Client: The target is an orphan protein from Pseudoalteromonas, possibly just one domain of it: MLSKYVSALAMCGLLVLSPFTYADLSSVPKPDNLDIRMQLDDEYPMILTGFVRLNAQQVLNFYFDKLGDPTNMVEEIGRQTLFFKQSNETIKISVYQQNDWTEISIMVTQ

The starting nanobody, numbered sequentially along its chain, is: QVQLQESGGGLVQAGGSLRLSCATSTHLSSLRRMAWFRQAPGKEREFVAVLLLKVGYTDYANSVKNRFTISRDNAKNTVYLQMNSLKPEDTAVYYCAALGRGPYRSPDQPGANWGQGTQVTVSS

Co-folded model of the target and the binder:
């Protein structure tokens, strides 16, 4: 009966030492040769936008490979938005293809 | 380890249709990606279709786009491949797979669970 209470004290000490949040947008994967046009990462929401010479399917596959399966996905005409959850952050990636270029917009919220 | 069983293969004339089934031993909600691959005699296994189960995203090999449809029935724990407008070059053993992480179009799928395959033969 007493062994159930001893384990709780050891767990509390270990949790204090383990930070699990992203520090900035630099840790979010980006395709090679992304032409970054705006990056605001001083505080949440952190935002990056840029353009790449990949089609939308190639960009989606890049993020599926790097981040795994999204927790939600919204599809509109010409625009696809992926949602990923990591730790206490939400990563929203919007993919919008225009001819030979694809716009990538990344937003990280807490 | 999930067990997969394909069914629904057979002989069909060109222009015809078949529906393949892949019964899974667990709820589809516990899986990430279900895919179909195929292997013709003397060829490497190739990607056919994928379904990302959580969000319903699908993708297809260019050779089957607009002719094949991947779908699911959660109540039956079954994934389907509807194959329309079949061609002789679609002749192959078709495998369903529960995929892990990584590029789903790759011929290599480390950590995947595979069914035993079902033969599809399309005659001219």
């Amino acid at each position: 009966m007493l062994s159930k209470y001893v384990s709780a004290l050891a767990m509390c000490g270990l949790l204090v030492l383990s930070p699990f949040t992203y520090a900035d947008l630099s840790s979010v994967p980006k395709p090679d040769n992304l032409d970054i046009r705006m990056q605001l990462d001083d505080e949440y929401p952190m935002i990056l936008t840029g353009f790449v010479r990949l089609n939308a399917q190639q960009v989606l596959n890049f993020y599926f490979d790097k981040l795994g399966d999204p927790t939600n996905m919204v599809e509109e005409i010409g625009r696809q938005t992926l949602f990923f959850k990591q730790s206490n952050e939400t990563i929203k990636i919007s993919v919008y293809q225009q001819n030979d270029w694809t716009e990538i917009s990344i937003m990280v919220t807490q | 380890q999930v067990q997969l069983q394909e069914s629904g293969g057979g002989l069909v004339q060109a222009g015809g249709s078949l529906r393949l089934s892949c019964a899974t031993s667990t709820h589809l909600s516990s899986l990430r990606r279900m895919a179909w691959f195929r292997q013709a005699p003397g060829k490497e296994r190739e990607f056919v279709a994928v379904l990302l189960l959580k969000v319903g995203y699908t993708d297809y090999a260019n050779s089957v786009k607009n002719r094949f449809t991947i779908s699911r029935d959660n109540a039956k724990n079954t994934v389907y491949l509807q194959m329309n407008s079949l061609k002789p070059e679609d002749t192959a053993v078709y495998y369903c797979a529960a995929l892990g992480r990584g590029p789903y179009r790759s011929p290599d799928q480390p950590g995947a669970n595979w069914g035993q395959g079902t033969q599809v033969t399309v005659s001219s």

Consultant: Every structure and outcome here is a computed prediction, and none comes from a binding assay.

Client: What happens with Arg33 to Lys, in the binder's CDR1?

Consultant: Predicted affinity falls. Arg33 rests against the target's loop residue Asp69 and forms a salt bridge with it, whereas the mutant cannot be placed reliably on the target. Lysine keeps the charge, so arginine's reach and flat guanidinium group probably matter too.

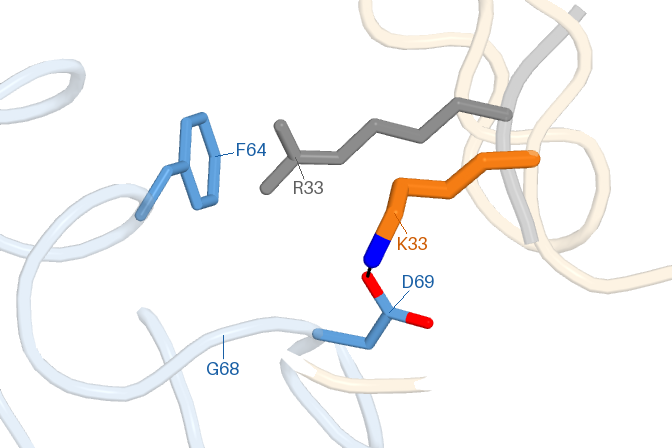
Arg33 to Lys near the target's Phe64, Gly68 and Asp69, with the old side chain gray, the new one orange and target residues blue. Throughout, dashed lines are the polar contacts of just the one model drawn; the text follows the consensus of the predictions, so the two can differ.

Client: And Tyr104 to Lys, in CDR3?

Consultant: The calculation disfavors it. Tyr104 hydrogen bonds to Asn61 on the target's helix, and with lysine the binding arrangement becomes uncertain. A flexible, charged chain seems a poor substitute for the ring.

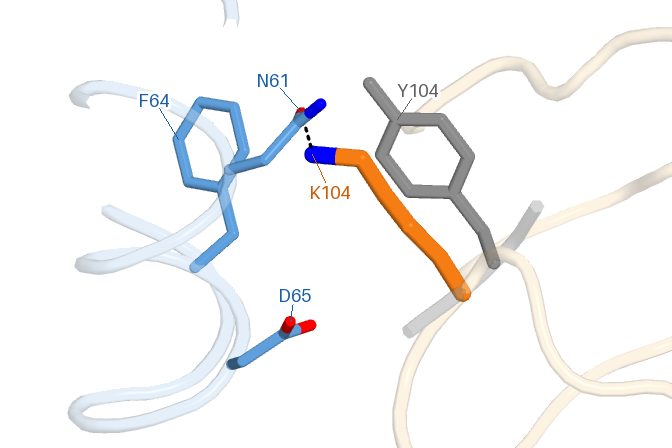
Tyr104 to Lys, with the target's Asn61, Phe64 and Asp65.

Client: How does Asp59 to Tyr fare, in CDR2?

Consultant: This mutant is expected to be a stronger binder, and becomes the best design so far. Aspartate hydrogen bonds to Gln57 on the target's helix, while tyrosine lies against that residue instead. Covering it with a broad, neutral ring may be worth more than the polar bond.

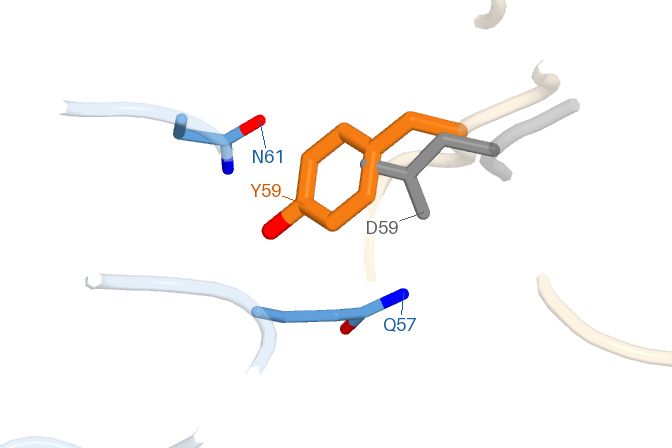
Asp59 to Tyr beside the target's Gln57 and Asn61.

Client: With Tyr59 in place, what about Pro103 to Asn, in CDR3?

Consultant: Predicted affinity rises, so Asn103 is carried forward too. Proline sits against the target's Asp65, which asparagine only grazes, so the contacts don't explain the gain. Perhaps the loop benefits from a freer backbone with a small polar side chain.

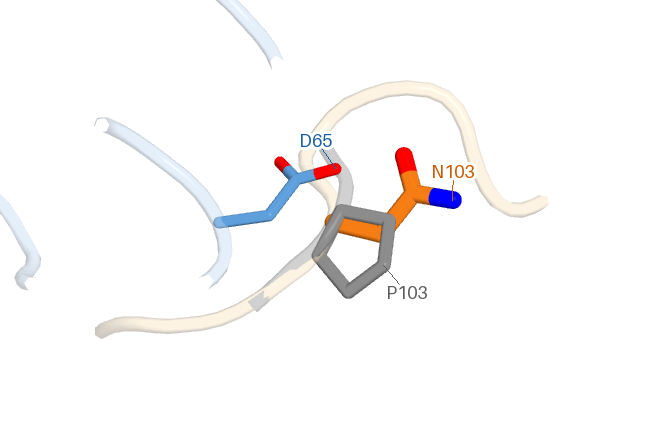
Pro103 to Asn next to the target's Asp65.

Client: What does Tyr57 to Trp do, in CDR2?

Consultant: The modelled interface deteriorates sharply. Tyr57 nestles against a hydrophobic patch made of the target's Leu60, Phe64 and Met73. With tryptophan no dependable complex emerges, which suggests that the larger ring system does not fit there.

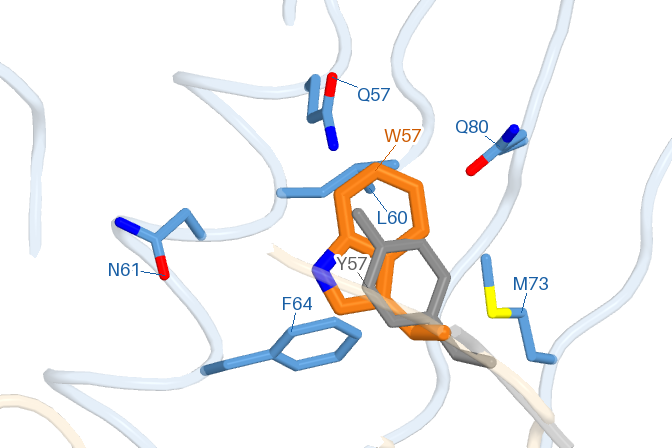
Tyr57 to Trp among the target's Gln57, Leu60, Asn61, Phe64, Met73 and Gln80.

Client: And Val55 to Ala, in the same loop?

Consultant: It comes out far behind in the prediction. Val55 fits against the target's Pro70, Asn72 and Met73, where a loop runs into a strand. The alanine mutant has no well-defined position on the target, plausibly because a lone methyl group leaves that space underfilled.

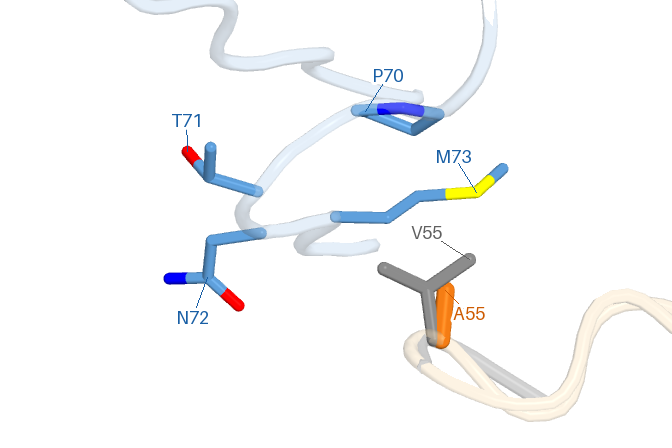
Val55 to Ala, laid onto the earlier design's pose, with the target's Pro70, Thr71, Asn72 and Met73.

Client: What about Tyr104 to Gln?

Consultant: Predicted affinity falls steeply. Glutamine keeps the hydrogen bond to the target's Asn61, and the binder's Arg32 gains a salt bridge to Asp69. However, the binder's Leu52 loses contact with Asp69, and its Arg101 loses a hydrogen bond to the target's Leu67 backbone. Bonding to Asn61 is apparently not enough without the ring.

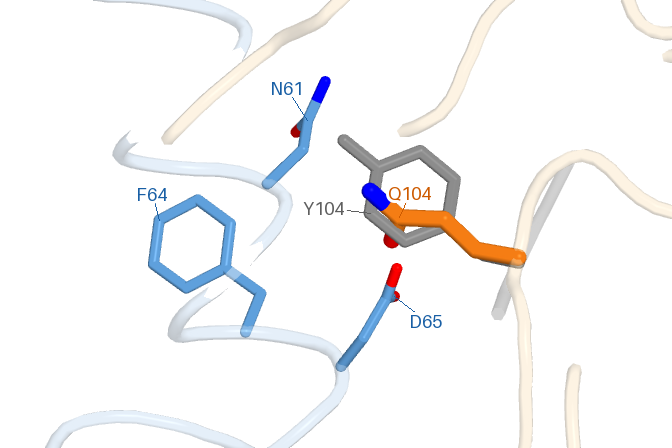
Tyr104 to Gln, with the target's Asn61, Phe64 and Asp65.

Client: How about Arg33 to Phe?

Consultant: The calculation strongly disfavors this mutant. In the best design so far, Arg33 both pairs with the target's Asp69 and hydrogen bonds to its Phe64 backbone. A phenyl ring can do neither, and the complex becomes uncertain. Taken with the lysine result, this points to a specific need for arginine.

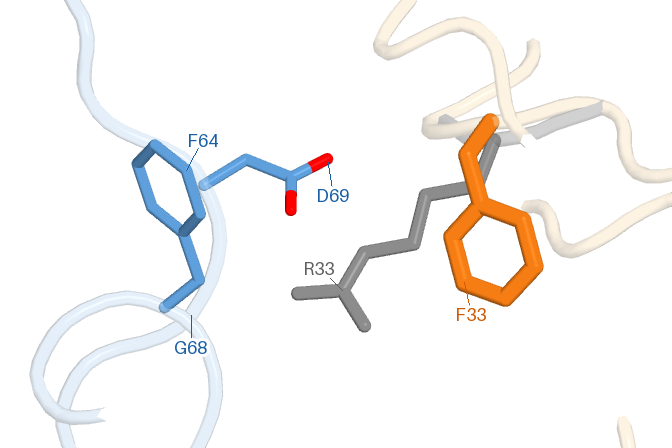
Arg33 to Phe, laid onto the earlier design's pose, with the target's Phe64, Gly68 and Asp69.

Client: What follows from Arg101 to Asn, in CDR3?

Consultant: The prediction is essentially unchanged, and Arg101 stays. Its hydrogen bond to the target's Leu67 backbone gives way to a faint contact with Gly68, so that bond seems to contribute little.

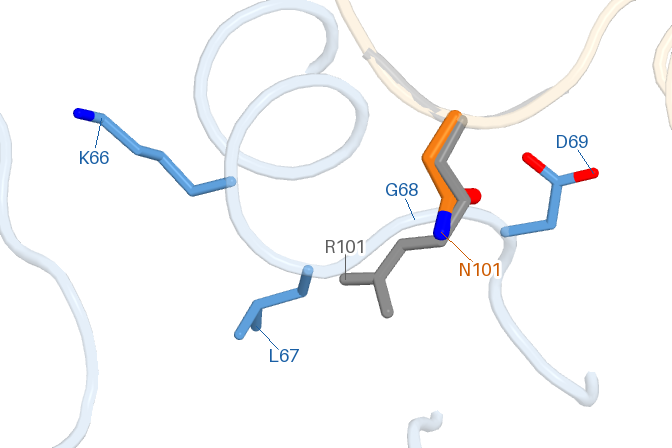
Arg101 to Asn near the target's Lys66, Leu67, Gly68 and Asp69.

Client: And Arg32 to Tyr, in CDR1?

Consultant: The modelled interface improves, and Tyr32 joins Tyr59 and Asn103 in the best design so far. Arginine only brushes the target's Asp69, whereas tyrosine leans on it and hydrogen bonds to its backbone. That closer fit probably outweighs the loss of the bond from the binder's Arg33 to the target's Phe64 backbone.

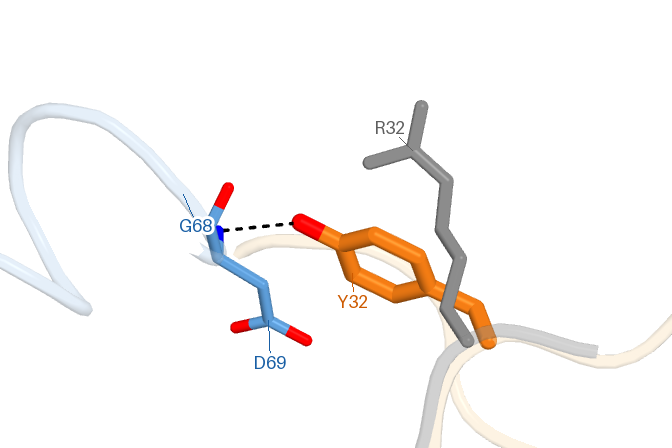
Arg32 to Tyr beside the target's Gly68 and Asp69.

Client: What is the result of Leu52 to Asp, in CDR2?

Consultant: A much weaker binder is expected. Leu52 presses against the target's Phe64 and Asp69, and the mutant yields no trustworthy arrangement. The likely cause is a negative charge placed against a hydrophobic ring and beside another carboxylate.

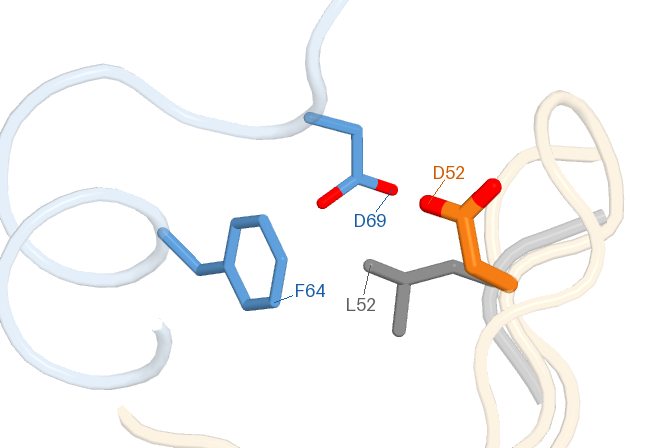
Leu52 to Asp, laid onto the earlier design's pose, with the target's Phe64 and Asp69.

Client: How does Arg101 to Asn fare now that Tyr32 is present?

Consultant: It again comes out about level in the prediction, and is not kept. The bond to the target's Leu67 backbone disappears, and asparagine just skims Gly68 and Asp69. The position appears to tolerate this edit in either background.

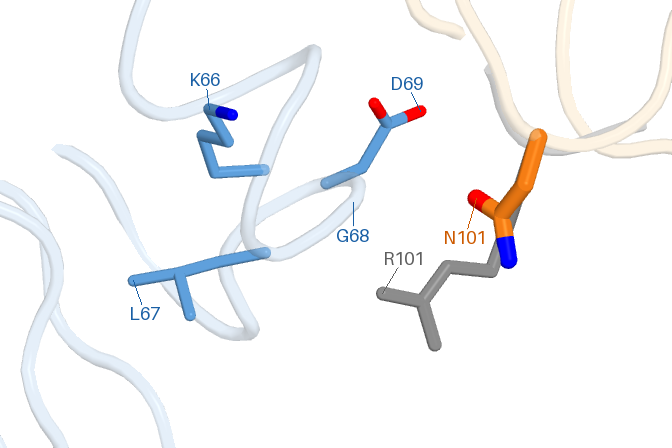
Arg101 to Asn in the Tyr32 design, with the target's Lys66, Leu67, Gly68 and Asp69.

Client: And Lys54 to Arg, in CDR2?

Consultant: Predicted affinity holds roughly steady, so Lys54 remains. Both side chains lie against Thr71 on the target's strand, and arginine adds a hydrogen bond to the Asp69 backbone. That bond may do little more than replace one with water.

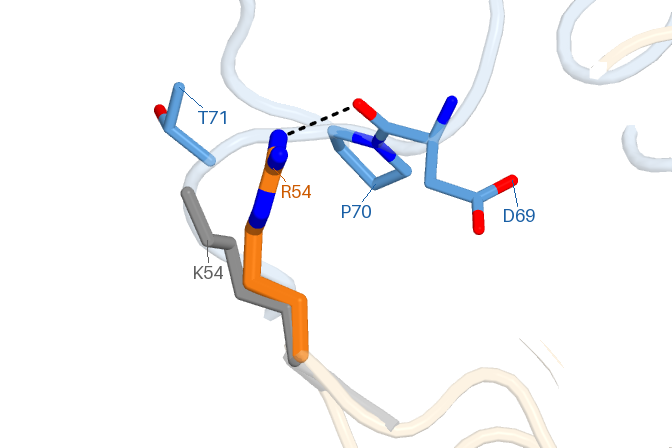
Lys54 to Arg near the target's Asp69, Pro70 and Thr71.

Client: What about Tyr104 to Phe?

Consultant: The calculation favors it, making this mutant the best design so far. Tyr104 hydrogen bonds to the target's Asn61 and touches Phe64, while phenylalanine simply rests on Asn61. The binder's Tyr57 now supplies a hydrogen bond to Asn61, though it loses contact with the target's Leu60. The ring seems to be what counts at 104, with a neighbor able to take over the polar role.

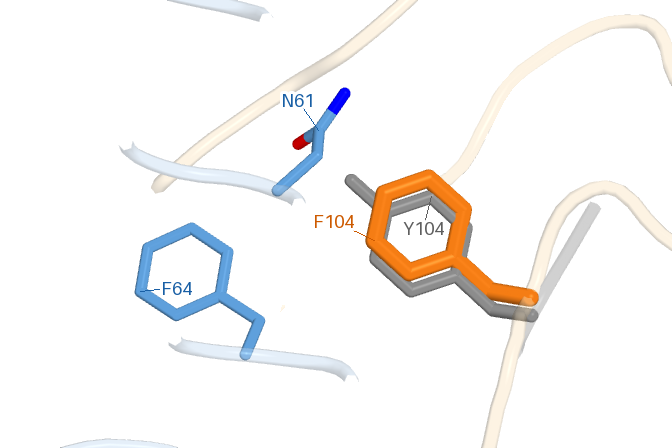
Tyr104 to Phe, with the target's Asn61 and Phe64.

Client: From there, what does Phe104 to Arg do?

Consultant: The mutant drops far behind in the prediction. Arginine gives up the ring's packing on the target's Asn61 and only grazes Asp65 and Gly68. Elsewhere on the binder, Tyr32 gains a hydrogen bond to Asp69 and Tyr57 regains Leu60, but Lys54 loses Thr71. As with lysine and glutamine, a flexible polar chain seems unable to replace the ring.

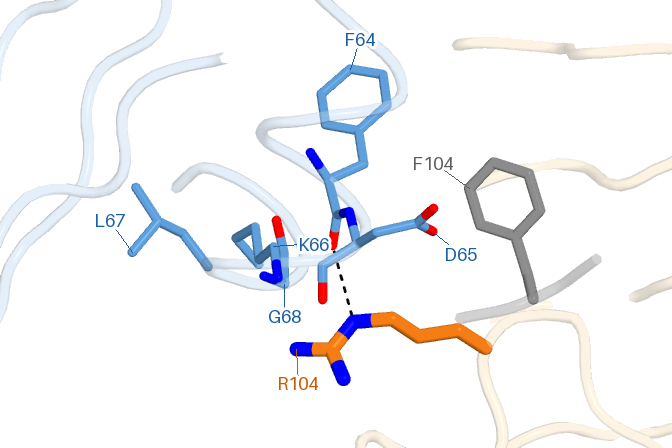
Phe104 to Arg, with the old binder laid onto the new pose and the target's Phe64, Asp65, Lys66, Leu67 and Gly68.

Client: And Asn103 to Ile?

Consultant: Predicted affinity falls a long way. Asparagine's light touch on the target's Asp65 is lost, and isoleucine makes no consistent contact, which is too small a difference to explain the result. Its branched, hydrophobic side chain may disturb the shape of CDR3.

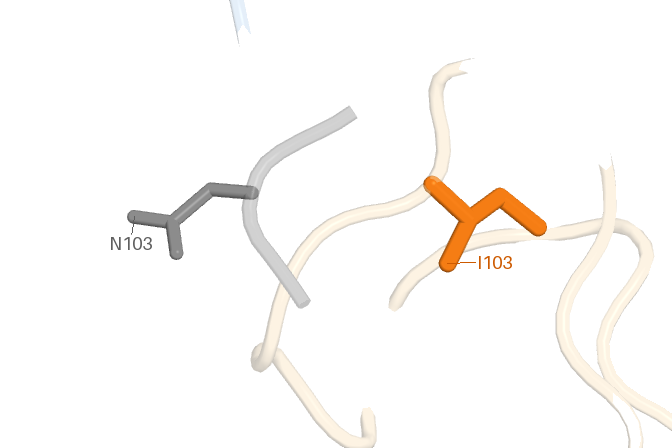
Asn103 to Ile, with the old binder laid onto the new pose and no target residue close enough to be drawn.

Client: What happens with Tyr59 to Asp, restoring the starting residue?

Consultant: The modelled interface deteriorates markedly. Aspartate still touches the target's Gln57 and adds hydrogen bonds to it and Asn61, but the binder's Arg105 loses its salt bridge to the target's Asp65. Tyrosine is thus favored in both backgrounds, perhaps because aspartate's bonds don't repay the cost of shedding water from its charge.

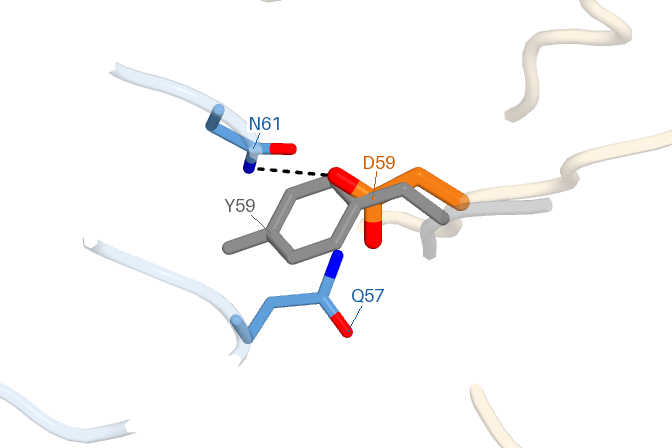
Tyr59 to Asp beside the target's Gln57 and Asn61.

Client: How about Arg105 to Tyr, in CDR3?

Consultant: This mutant is expected to be a far weaker binder. Tyrosine cannot reproduce the salt bridge to Asp65 on the target's helix, and no reliable complex is found. That charge pair probably helps anchor CDR3.

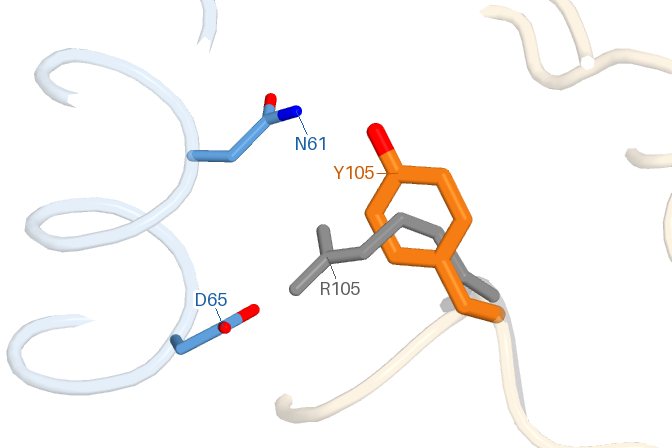
Arg105 to Tyr, laid onto the earlier design's pose, with the target's Asn61 and Asp65.

Client: Which design is best overall?

Consultant: The one combining Arg32 to Tyr, Asp59 to Tyr, Pro103 to Asn and Tyr104 to Phe. It comes out far ahead of the starting nanobody in the prediction, and its interface is modelled with confidence. Its sequence is: QVQLQESGGGLVQAGGSLRLSCATSTHLSSLYRMAWFRQAPGKEREFVAVLLLKVGYTYYANSVKNRFTISRDNAKNTVYLQMNSLKPEDTAVYYCAALGRGNFRSPDQPGANWGQGTQVTVSS

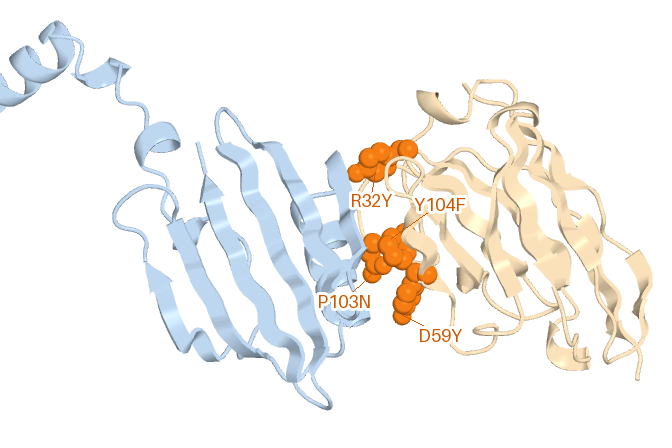
The whole final complex, with the target pale blue, the binder pale orange and the side chains that differ from the start as orange spheres.

Client: So what does this target want from a binder?

Consultant: The predictions favor a snug hydrophobic center with well-placed charge pairs. The binder's Leu52, Val55 and Tyr57 cover the target's Phe64, Pro70 and Met73, while its Arg33 and Arg105 pair with the target's Asp69 and Asp65, respectively. Aromatic rings are favored against the polar surface: the binder's Tyr32 on Asp69, Tyr59 on Gln57 and Phe104 on Asn61. Asparagine does best of the residues tried at binder position 103, for reasons the contacts leave open, while 54 tolerates arginine and 101 asparagine.

The calculations argue against shrinking the binder's Val55, enlarging Tyr57, putting aspartate at 52 or 59, or placing isoleucine at 103. They also disfavor flexible polar chains at 104, tyrosine at 105 and even the conservative change to lysine at 33. An added hydrogen bond does not by itself raise predicted affinity here, and the shape and fit of the side chain often seem to matter more.